# Shaping a minibinder against the chloroplast ATP synthase epsilon chain

The target was the epsilon chain of chloroplast ATP synthase from the red alga Cyanidium caldarium. The site combined a largely nonpolar patch of strands and loops with a more highly charged helical region.

Target sequence: MALTVKVITPDRVVWKKTVEEIILPSSTGQLGILMNHAPLLTALDIGVMRARMVNTWVPLVLLGGFAQIDNNLVTIIVSDAEEVKAIDEEEANKLLAASLANMEKAQSNREKIESMQNLRRARARMQAILSLK

The starting minibinder had 93 residues and met the target through its first helix and first strand.

Starting sequence: SDDEYLIALARVVFGIADARIAELRAAGKHVDSDAIVPALDAEGRPIIKLVVVYFPDPDDPGDDDRPHVLIERVLLAELLRRGRELRERERRR

In silico complex, binder last:
């Protein structure tokens, strides 16, 4: 028996699979879900979701939202999500370097906020890529 | 389908968040962060909290140098109802 996982954004269903396990970037840390998990409603942070298929882990970048777990159905509602196969590693490295540089240069509160959000996204993308190696 | 409903639900939830953030920005506030936080109300009913941390006008830092918090609470049942209504409206188009 397995979990049915759906990742939903305002634009589309990004990902829909049956998996054996899922690890979510919960606001309180990594949250592991196996089948027959008790009902749960939890906040999600910017981070990497990992889903275990038969012989492999599949990462997905999530940009914040919430998840509902009930009756082996995991419904993930997030502002955006990105599959790793769509991520160019060289571009991701360049964006991470640029995000770090912008953090050093940020002076206003707005610049600091924008820089931090960009850095969190860039780190999540790189973490997802590296998890496949 | 369930997928169309879930997309509509996502649009309702994030549409409320976007509208509140836009209102804050139009009032000259600088949004620091926002989150969608599930909770229960006093009667034990499921709610969604939109939590927005913001700073007042950065050009007037006087006695407002501390972060401010906006919390909007919506019953989960109300969000689900709005999602069904939005899906039905989109189907008529």
């Amino acid at each position: 028996m397995a979990l049915t996982v759906k990742v939903i954004t305002p634009d589309r269903v990004v990902w829909k699979k049956t998996v054996e396990e899922i690890i979510l970037p919960s606001s309180t840390g990594q949250l592991g879900i196996l089948m027959n998990h008790a009902p749960l409603l939890t906040a999600l942070d910017i981070g990497v979701m990992r889903a275990r298929m038969v012989n492999t882990w599949v990462p997905l970048v999530l940009l914040g939202g919430f998840a509902q777990i009930d009756n082996n159905l995991v419904t993930i509602i997030v502002s955006d999500a990105e599959e790793v196969k769509a991520i160019d590693e060289e571009e991701a490295n360049k964006l991470l370097a640029a995000s770090l540089a912008n953090m050093e240069k940020a002076q206003s509160n707005r610049e600091k906020i924008e820089s931090m959000q960009n850095l969190r996204r860039a780190r999540a993308r790189m973490q997802a890529i590296l998890s496949l190696k | 389908s369930d997928d169309e409903y879930l997309i509509a639900l996502a649009r309702v939830v994030f549409g409320i968040a976007d509208a509140r953030i836009a209102e804050l920005r139009a009032a000259g506030k600088h949004v620091d962060s926002d989150a969608i936080v599930p909770a229960l109300d006093a009667e034990g009913r499921p709610i969604i909290k939109l939590v927005v941390v913001y700073f007042p006008d950065p050009d007037d830092p006087g006695d407002d140098d501390r972060p401010h918090v906006l919390i909007e609470r919506v019953l989960l049942a109300e969000l689900l109802r709005r999602g069904r209504e939005l899906r039905e409206r989109e189907r008529r188009r």

All structures and binding effects here were inferred by computation, not observed in experiments. Each step was made on the current lead, the best design up to that point, and compared with it. Target residues are always labelled as such, and all others belong to the binder.

## The first helix and first strand

Step 1 made the replacements L6->D/P38->F. In the helix, L6 lay against target I8 and T75, while P38 in the strand covered target L41, T42, A43 and F66. The pair appeared inconsequential for predicted binding and was not kept. The binder shifted, and F38 lay over target A43, G64, G65 and F66. D6 formed a salt bridge with target K6 as D3 lost its own, so gains and losses may have cancelled.

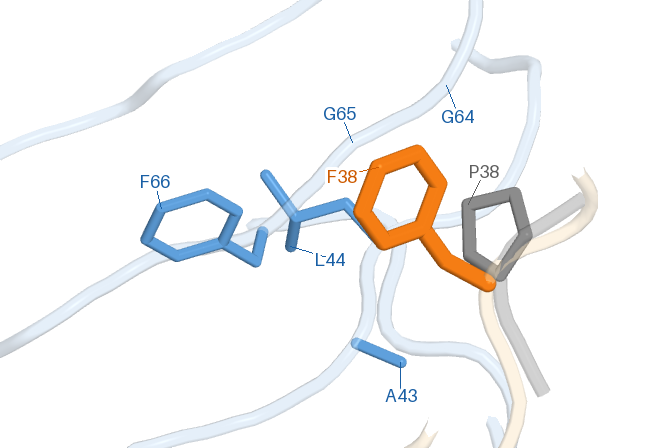
P38->F near target A43, G64, G65 and F66, with the old binder laid onto the new pose, the old side chain gray, the new one orange and target residues blue. These views use one predicted model apiece and draw its polar contacts as dashes; the text goes by what most predictions agree on, which may be fewer bonds.

Step 2 changed the binder by I7->V/D32->V. I7 in the helix had touched target R12 and V13, and D32 in the strand had touched target I113. What followed for predicted binding was enhancement, and this became the current lead. V7 rested on target I8 and R12, and V32 on target I113 and E114. H30 gained a hydrogen bond to target E114, and S33 reached target Q117. Valine plausibly suited an isoleucine and a glutamate better than a negatively charged aspartate did, although neither replacement was tested alone.

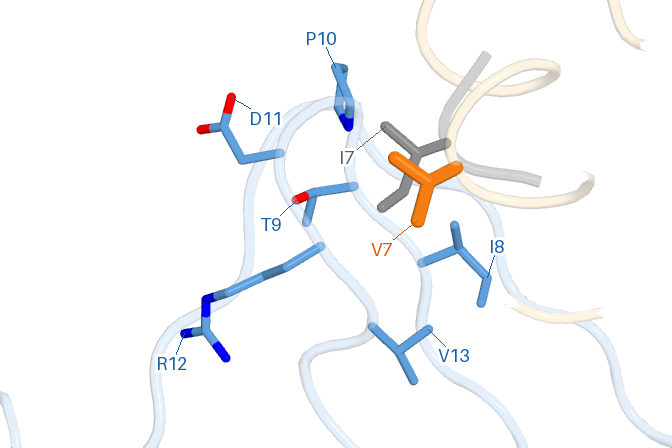
I7->V beside target I8, R12 and V13.

Step 3 tried R11->K/D34->Q. R11 in the helix lay on target P10 and hydrogen-bonded to its backbone, while D34 in the strand had no lasting contact. The short version: likely no change in predicted binding, so the lead stayed. K11 kept the packing without the hydrogen bond, which suggested that the bond contributed little. Q34 remained clear of the target.

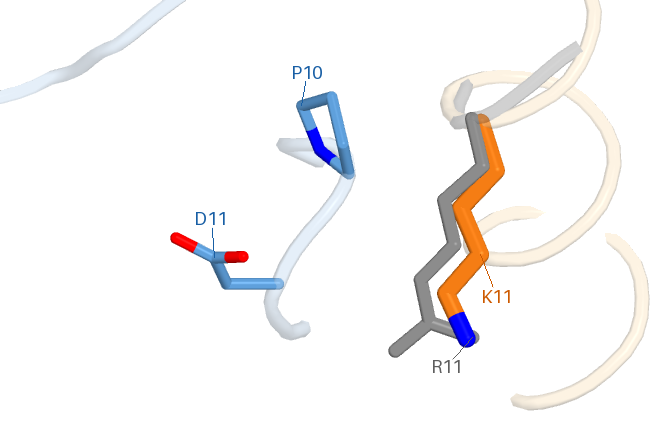
R11->K beside target P10 and D11.

Step 4 introduced S33->K/L50->I. S33 touched target Q117, and L50 in the second strand had no steady partner on the target. The computed outcome for engagement was a slight improvement, and both replacements were carried forward. K33 still touched target Q117 but brought its positive charge near target R120, and I50 stayed out of contact. These contacts did not explain the gain.

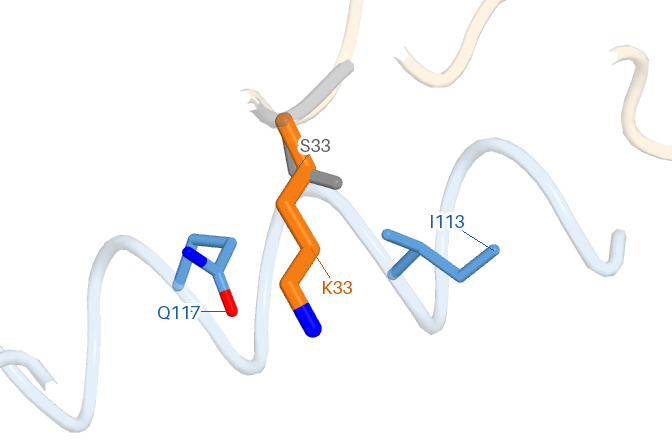
S33->K near target I113 and Q117.

Step 5 combined D2->E/R11->K in the helix, where D2 grazed target K6 and R11 bonded to the backbone of target P10. The pair was predicted to be binding-neutral and was set aside. E2 made no firmer contact despite its extra length, and K11 again lacked the hydrogen bond. Elsewhere, a new salt bridge from D64 to target R110 may have offset V32 parting from target E114.

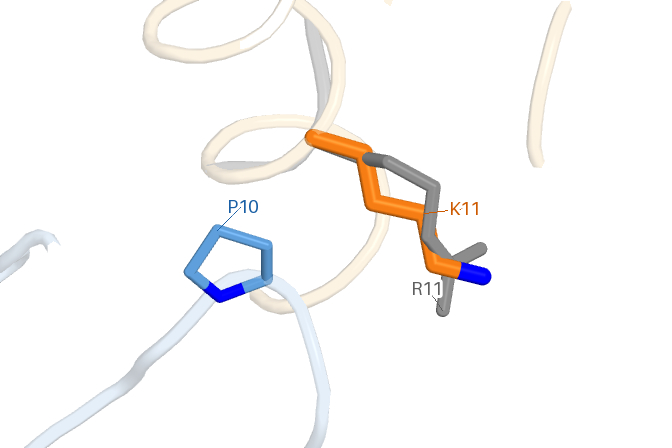
R11->K against target P10.

## The strands and the loop by the target's helical region

Step 6 made A10->S/K33->A/D34->Q/R66->E. A10 in the helix sat on target T9 and P10, and K33 on target Q117, while D34 and the loop residue R66 had no stable contacts. The set appeared inconsequential for modelled binding and was dropped. S10 hydrogen-bonded to the backbone of target T9, and A33 removed the like charge near target R120. Q34 and E66 only brushed the target, and D65 gained a hydrogen bond to the backbone of target R110. Polar groups must shed water to form such bonds, which may have left little net benefit.

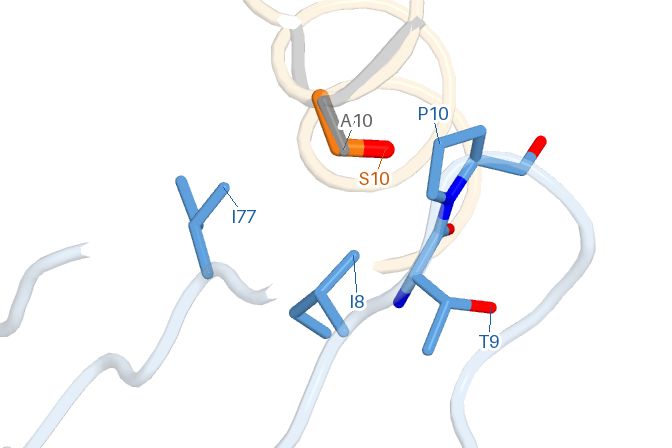
A10->S among target I8, T9, P10 and I77.

Step 7 altered the binder by E23->I/K33->P/P56->D/L75->P. Only K33 had a steady contact, with target Q117. The others lay in the first helix, a loop and the third strand, respectively. What followed was a slight predicted impairment, and the lead stood. P33 still met target Q117, and D65 again bonded to target R110, but V32 lost target E114. Proline lacks the backbone NH used in strand pairing, so the new prolines may have strained the sheet, though no single cause was isolated.

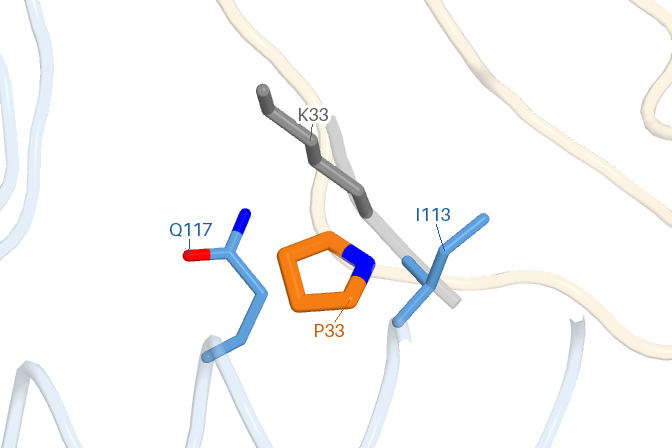
K33->P near target I113 and Q117.

Step 8 brought together R11->K/D34->Q/P46->Q/D64->P. R11 engaged target P10, whereas D34, P46 in the second strand and D64 in the loop had no persistent contacts. In short, predicted binding was slightly better, and this became the current lead. K11 stayed on target P10, Q34 and Q46 skimmed target S79 and L41 respectively, and D65 bonded to the backbone of target R110. Because R11->K/D34->Q had been neutral on an earlier lead, the other replacements were the likelier contributors, perhaps with P64 stiffening the loop. The D65 bond was not a full explanation, since it had appeared in steps 6 and 7 without a gain.

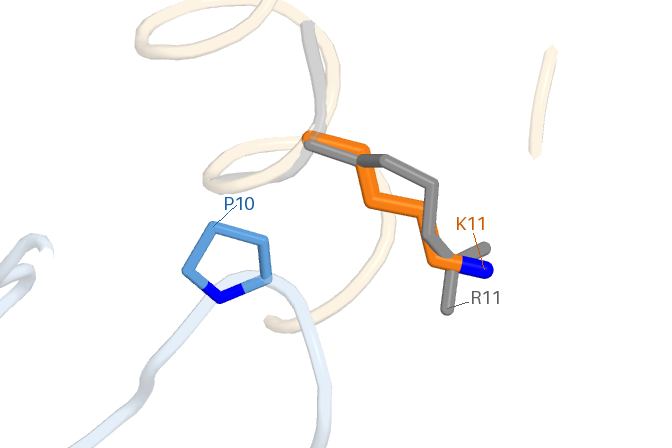
R11->K next to target P10.

Step 9 tested P38->F/D65->N. P38 covered target L41, T42, A43 and F66. D65 nestled against target S108 and N109, with hydrogen bonds to target N109 and R110. The predicted outcome for engagement was a loss, and the pair was rejected. F38 reached the same residues as proline, but N65 held only target N109. Aspartate is well suited to accepting bonds from exposed backbone NH groups at the start of a helix, and neutral asparagine may have done this less well. The bulk of F38 could also have contributed.

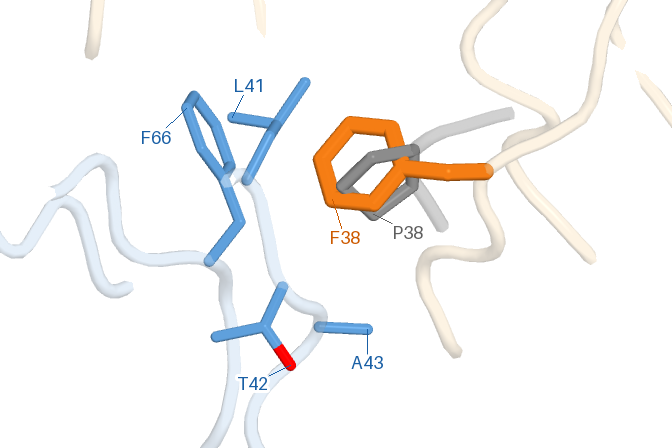
P38->F over target L41, T42, A43 and F66.

## Around target F66 and Q117

Step 10 placed Q34->M/I36->P in the first strand. Q34 had skimmed target S79, and I36 had rested on target G65 and F66. The pair was binding-neutral in the prediction and was not retained. P36 kept both partners, while M34 had none. L9 lost target I77, and K33 no longer sat close to target R120. Proline's nonpolar ring apparently could stand in for isoleucine here.

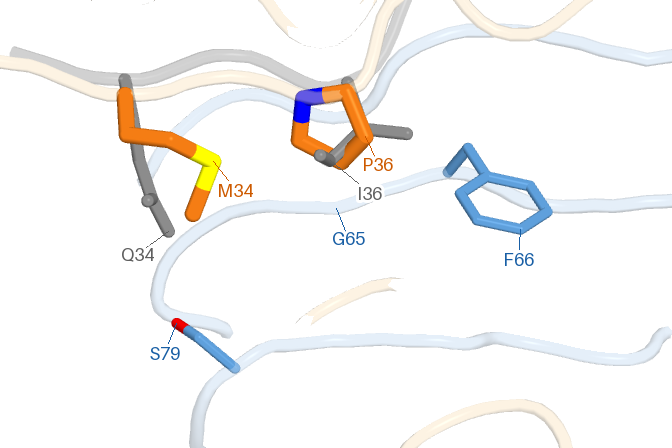
Q34->M/I36->P near target G65, F66 and S79.

Step 11 paired D2->E/K33->A. D2 grazed target K6, and K33 lay on target Q117, close to target R120. The replacements appeared inconsequential for computed binding, leaving the lead unchanged. E2 remained marginal, A33 kept target Q117, and H30 packed and hydrogen-bonded with target E114. Removing the like charge brought no evident benefit, so that repulsion was probably mild.

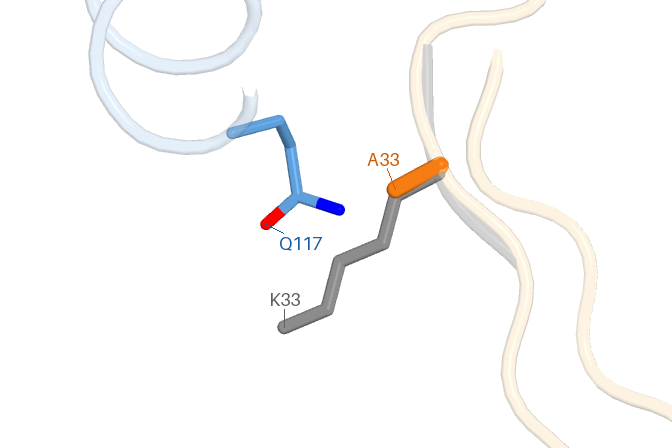
K33->A beside target Q117.

Step 12 changed the binder by D2->E/K33->A/A35->S/L76->F. D2 and K33 sat as before, A35 had no steady contact, and L76 in the second helix just reached target L41. No net effect on predicted binding followed, and nothing was carried forward. F76 spread over target L41, F66 and Q68, Q46 settled on target L41, and H30 again engaged target E114. The extra packing may have been too peripheral to matter.

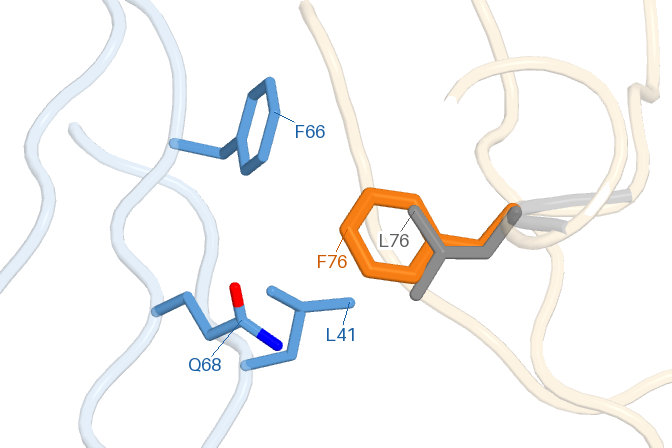
L76->F beside target L41, F66 and Q68.

## The surface around target P10 and its flanks

Step 13 made V7->M/F14->S in the first helix. V7 touched target I8 and R12, while F14 lay across target P10, I77, V78 and S79. The short version: likely worse binding by prediction, so the lead was kept. M7 added target V13, but S14 scarcely reached target P10. The binder's V13 also lost target F66, and H30 lost target R110. Exchanging a broad aromatic ring for a small polar group was the more plausible cause.

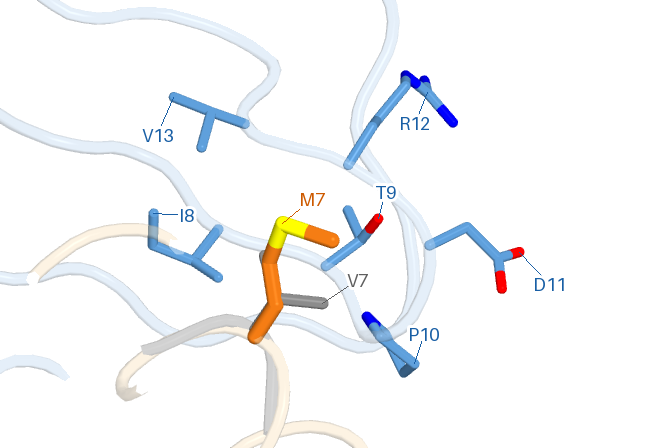
V7->M beside target I8, R12 and V13.

Step 14 combined F14->S/P38->F, replacing the ring that spanned target P10 and I77 through S79, and the proline on target L41 through A43 and F66. The modelled outcome for engagement was a loss, and neither was kept. S14 again gave up nearly all of the ring's contacts, F38 gained no partners, and I36 lost target F66. A second decline with F14->S supported a role for that ring, although the replacement was never made alone.

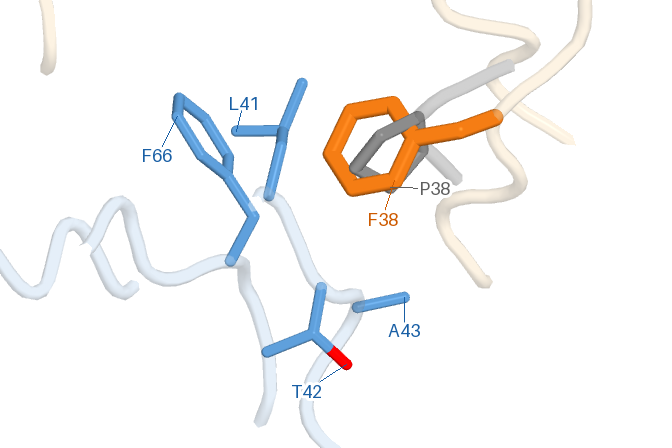
P38->F against target L41, T42, A43 and F66.

Step 15 introduced V7->W/D65->H. V7 rested on target I8 and R12, and D65 held target S108, N109 and R110. The pair was a predicted loss for binding and was discarded. W7 added contacts with target P10 and D11, including a hydrogen bond to the proline's backbone, while H65 kept only a bond from its own backbone to target N109. As in step 9, losing the aspartate's bonds was a likely cost, though tryptophan may also have been too large.

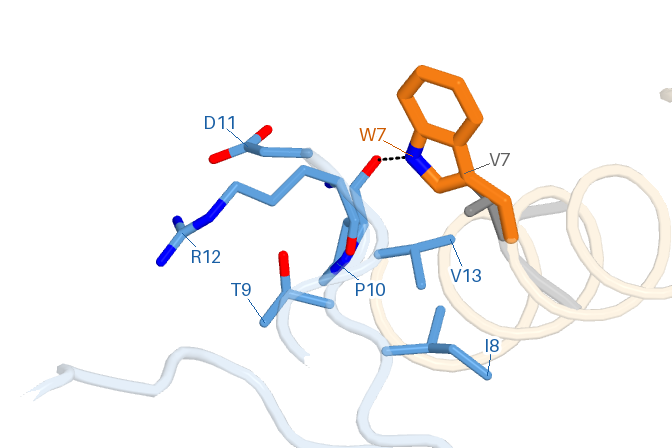
V7->W beside target I8, P10, D11 and R12.

Step 16 tried K33->A/K49->E. K33 touched target Q117, and K49 in the second strand had no regular contact. The pair appeared inconsequential for predicted binding, and the lead remained. A33 preserved the packing and E49 found no partner, which suggested that charge at these positions mattered little.

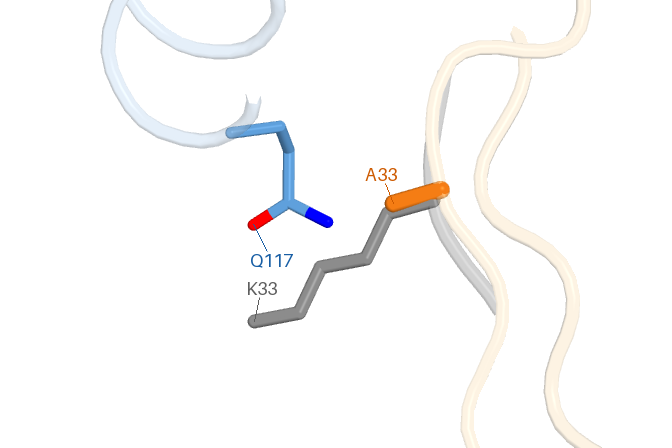
K33->A next to target Q117.

Step 17 altered the binder by A10->W/P38->V. A10 sat against target T9 and P10, and P38 against target L41, T42, A43 and F66. What followed for predicted binding was a large impairment, and the pair was rejected. W10 reached target I77, but V7 lost target I8 and R12, K11 lost target P10, and V38 missed target F66. Tryptophan probably wedged part of the helix away from a surface that had accommodated alanine or serine, with the change at position 38 possibly adding to the cost.

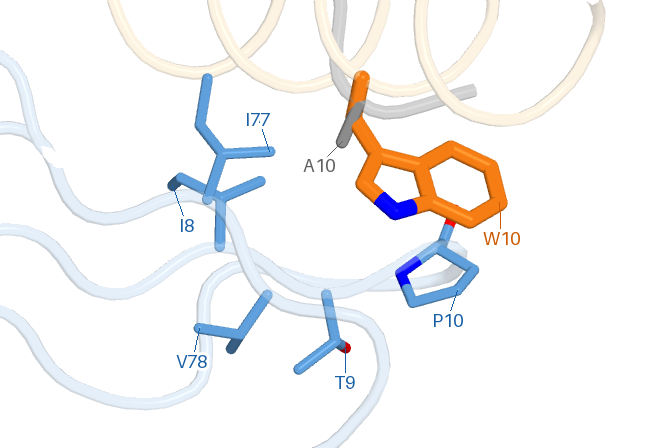
A10->W among target T9, P10, I77 and V78.

## What this target wants from a binder

The best design was the lead from step 8, carrying I7->V/R11->K/D32->V/S33->K/D34->Q/P46->Q/L50->I/D64->P. It was predicted to bind far better than the start, and its interface was modelled with confidence.

Final sequence: SDDEYLVALAKVVFGIADARIAELRAAGKHVVKQAIVPALDAEGRQIIKIVVVYFPDPDDPGDPDRPHVLIERVLLAELLRRGRELRERERRR

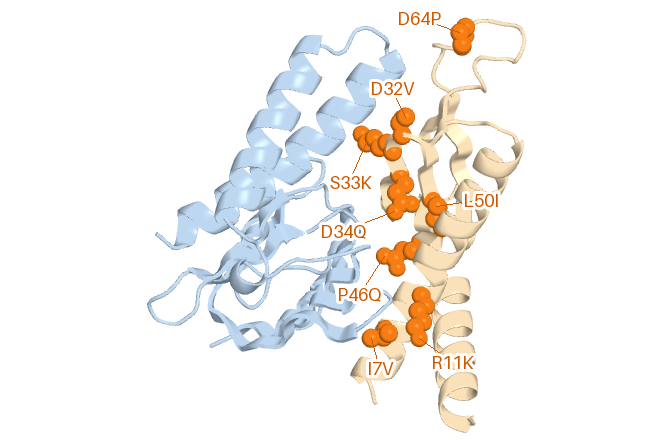
The whole final complex, with the target pale blue, the binder pale orange and side chains that differ from the start as orange spheres.

The predictions favored a closely fitting first helix, with a small residue at position 10 against target T9 and P10, and an aromatic ring at 14 across target P10, I77, V78 and S79. Nonpolar L6, V7, L9 and V13 completed that face, and D3 paired with target K6 and K16. Along the first strand, they favored compact nonpolar side chains: valine at 32 on target I113, isoleucine or proline at 36 on target F66, and proline at 38, which no tested variant improved upon. At the target's helical region, they favored aspartate at 65 for its bonds to the backbone of target N109 and R110, with H30 and F55 packing nearby.

Since replacements always came in groups, the things to avoid remained inferences: great bulk at position 10, a small polar residue at 14, loss of the aspartate at 65 and, more tentatively, several new prolines in the strands. Positions 2, 11, 33 and 34 tolerated variation, and larger side chains that merely touched more of the target did not reliably improve predicted binding.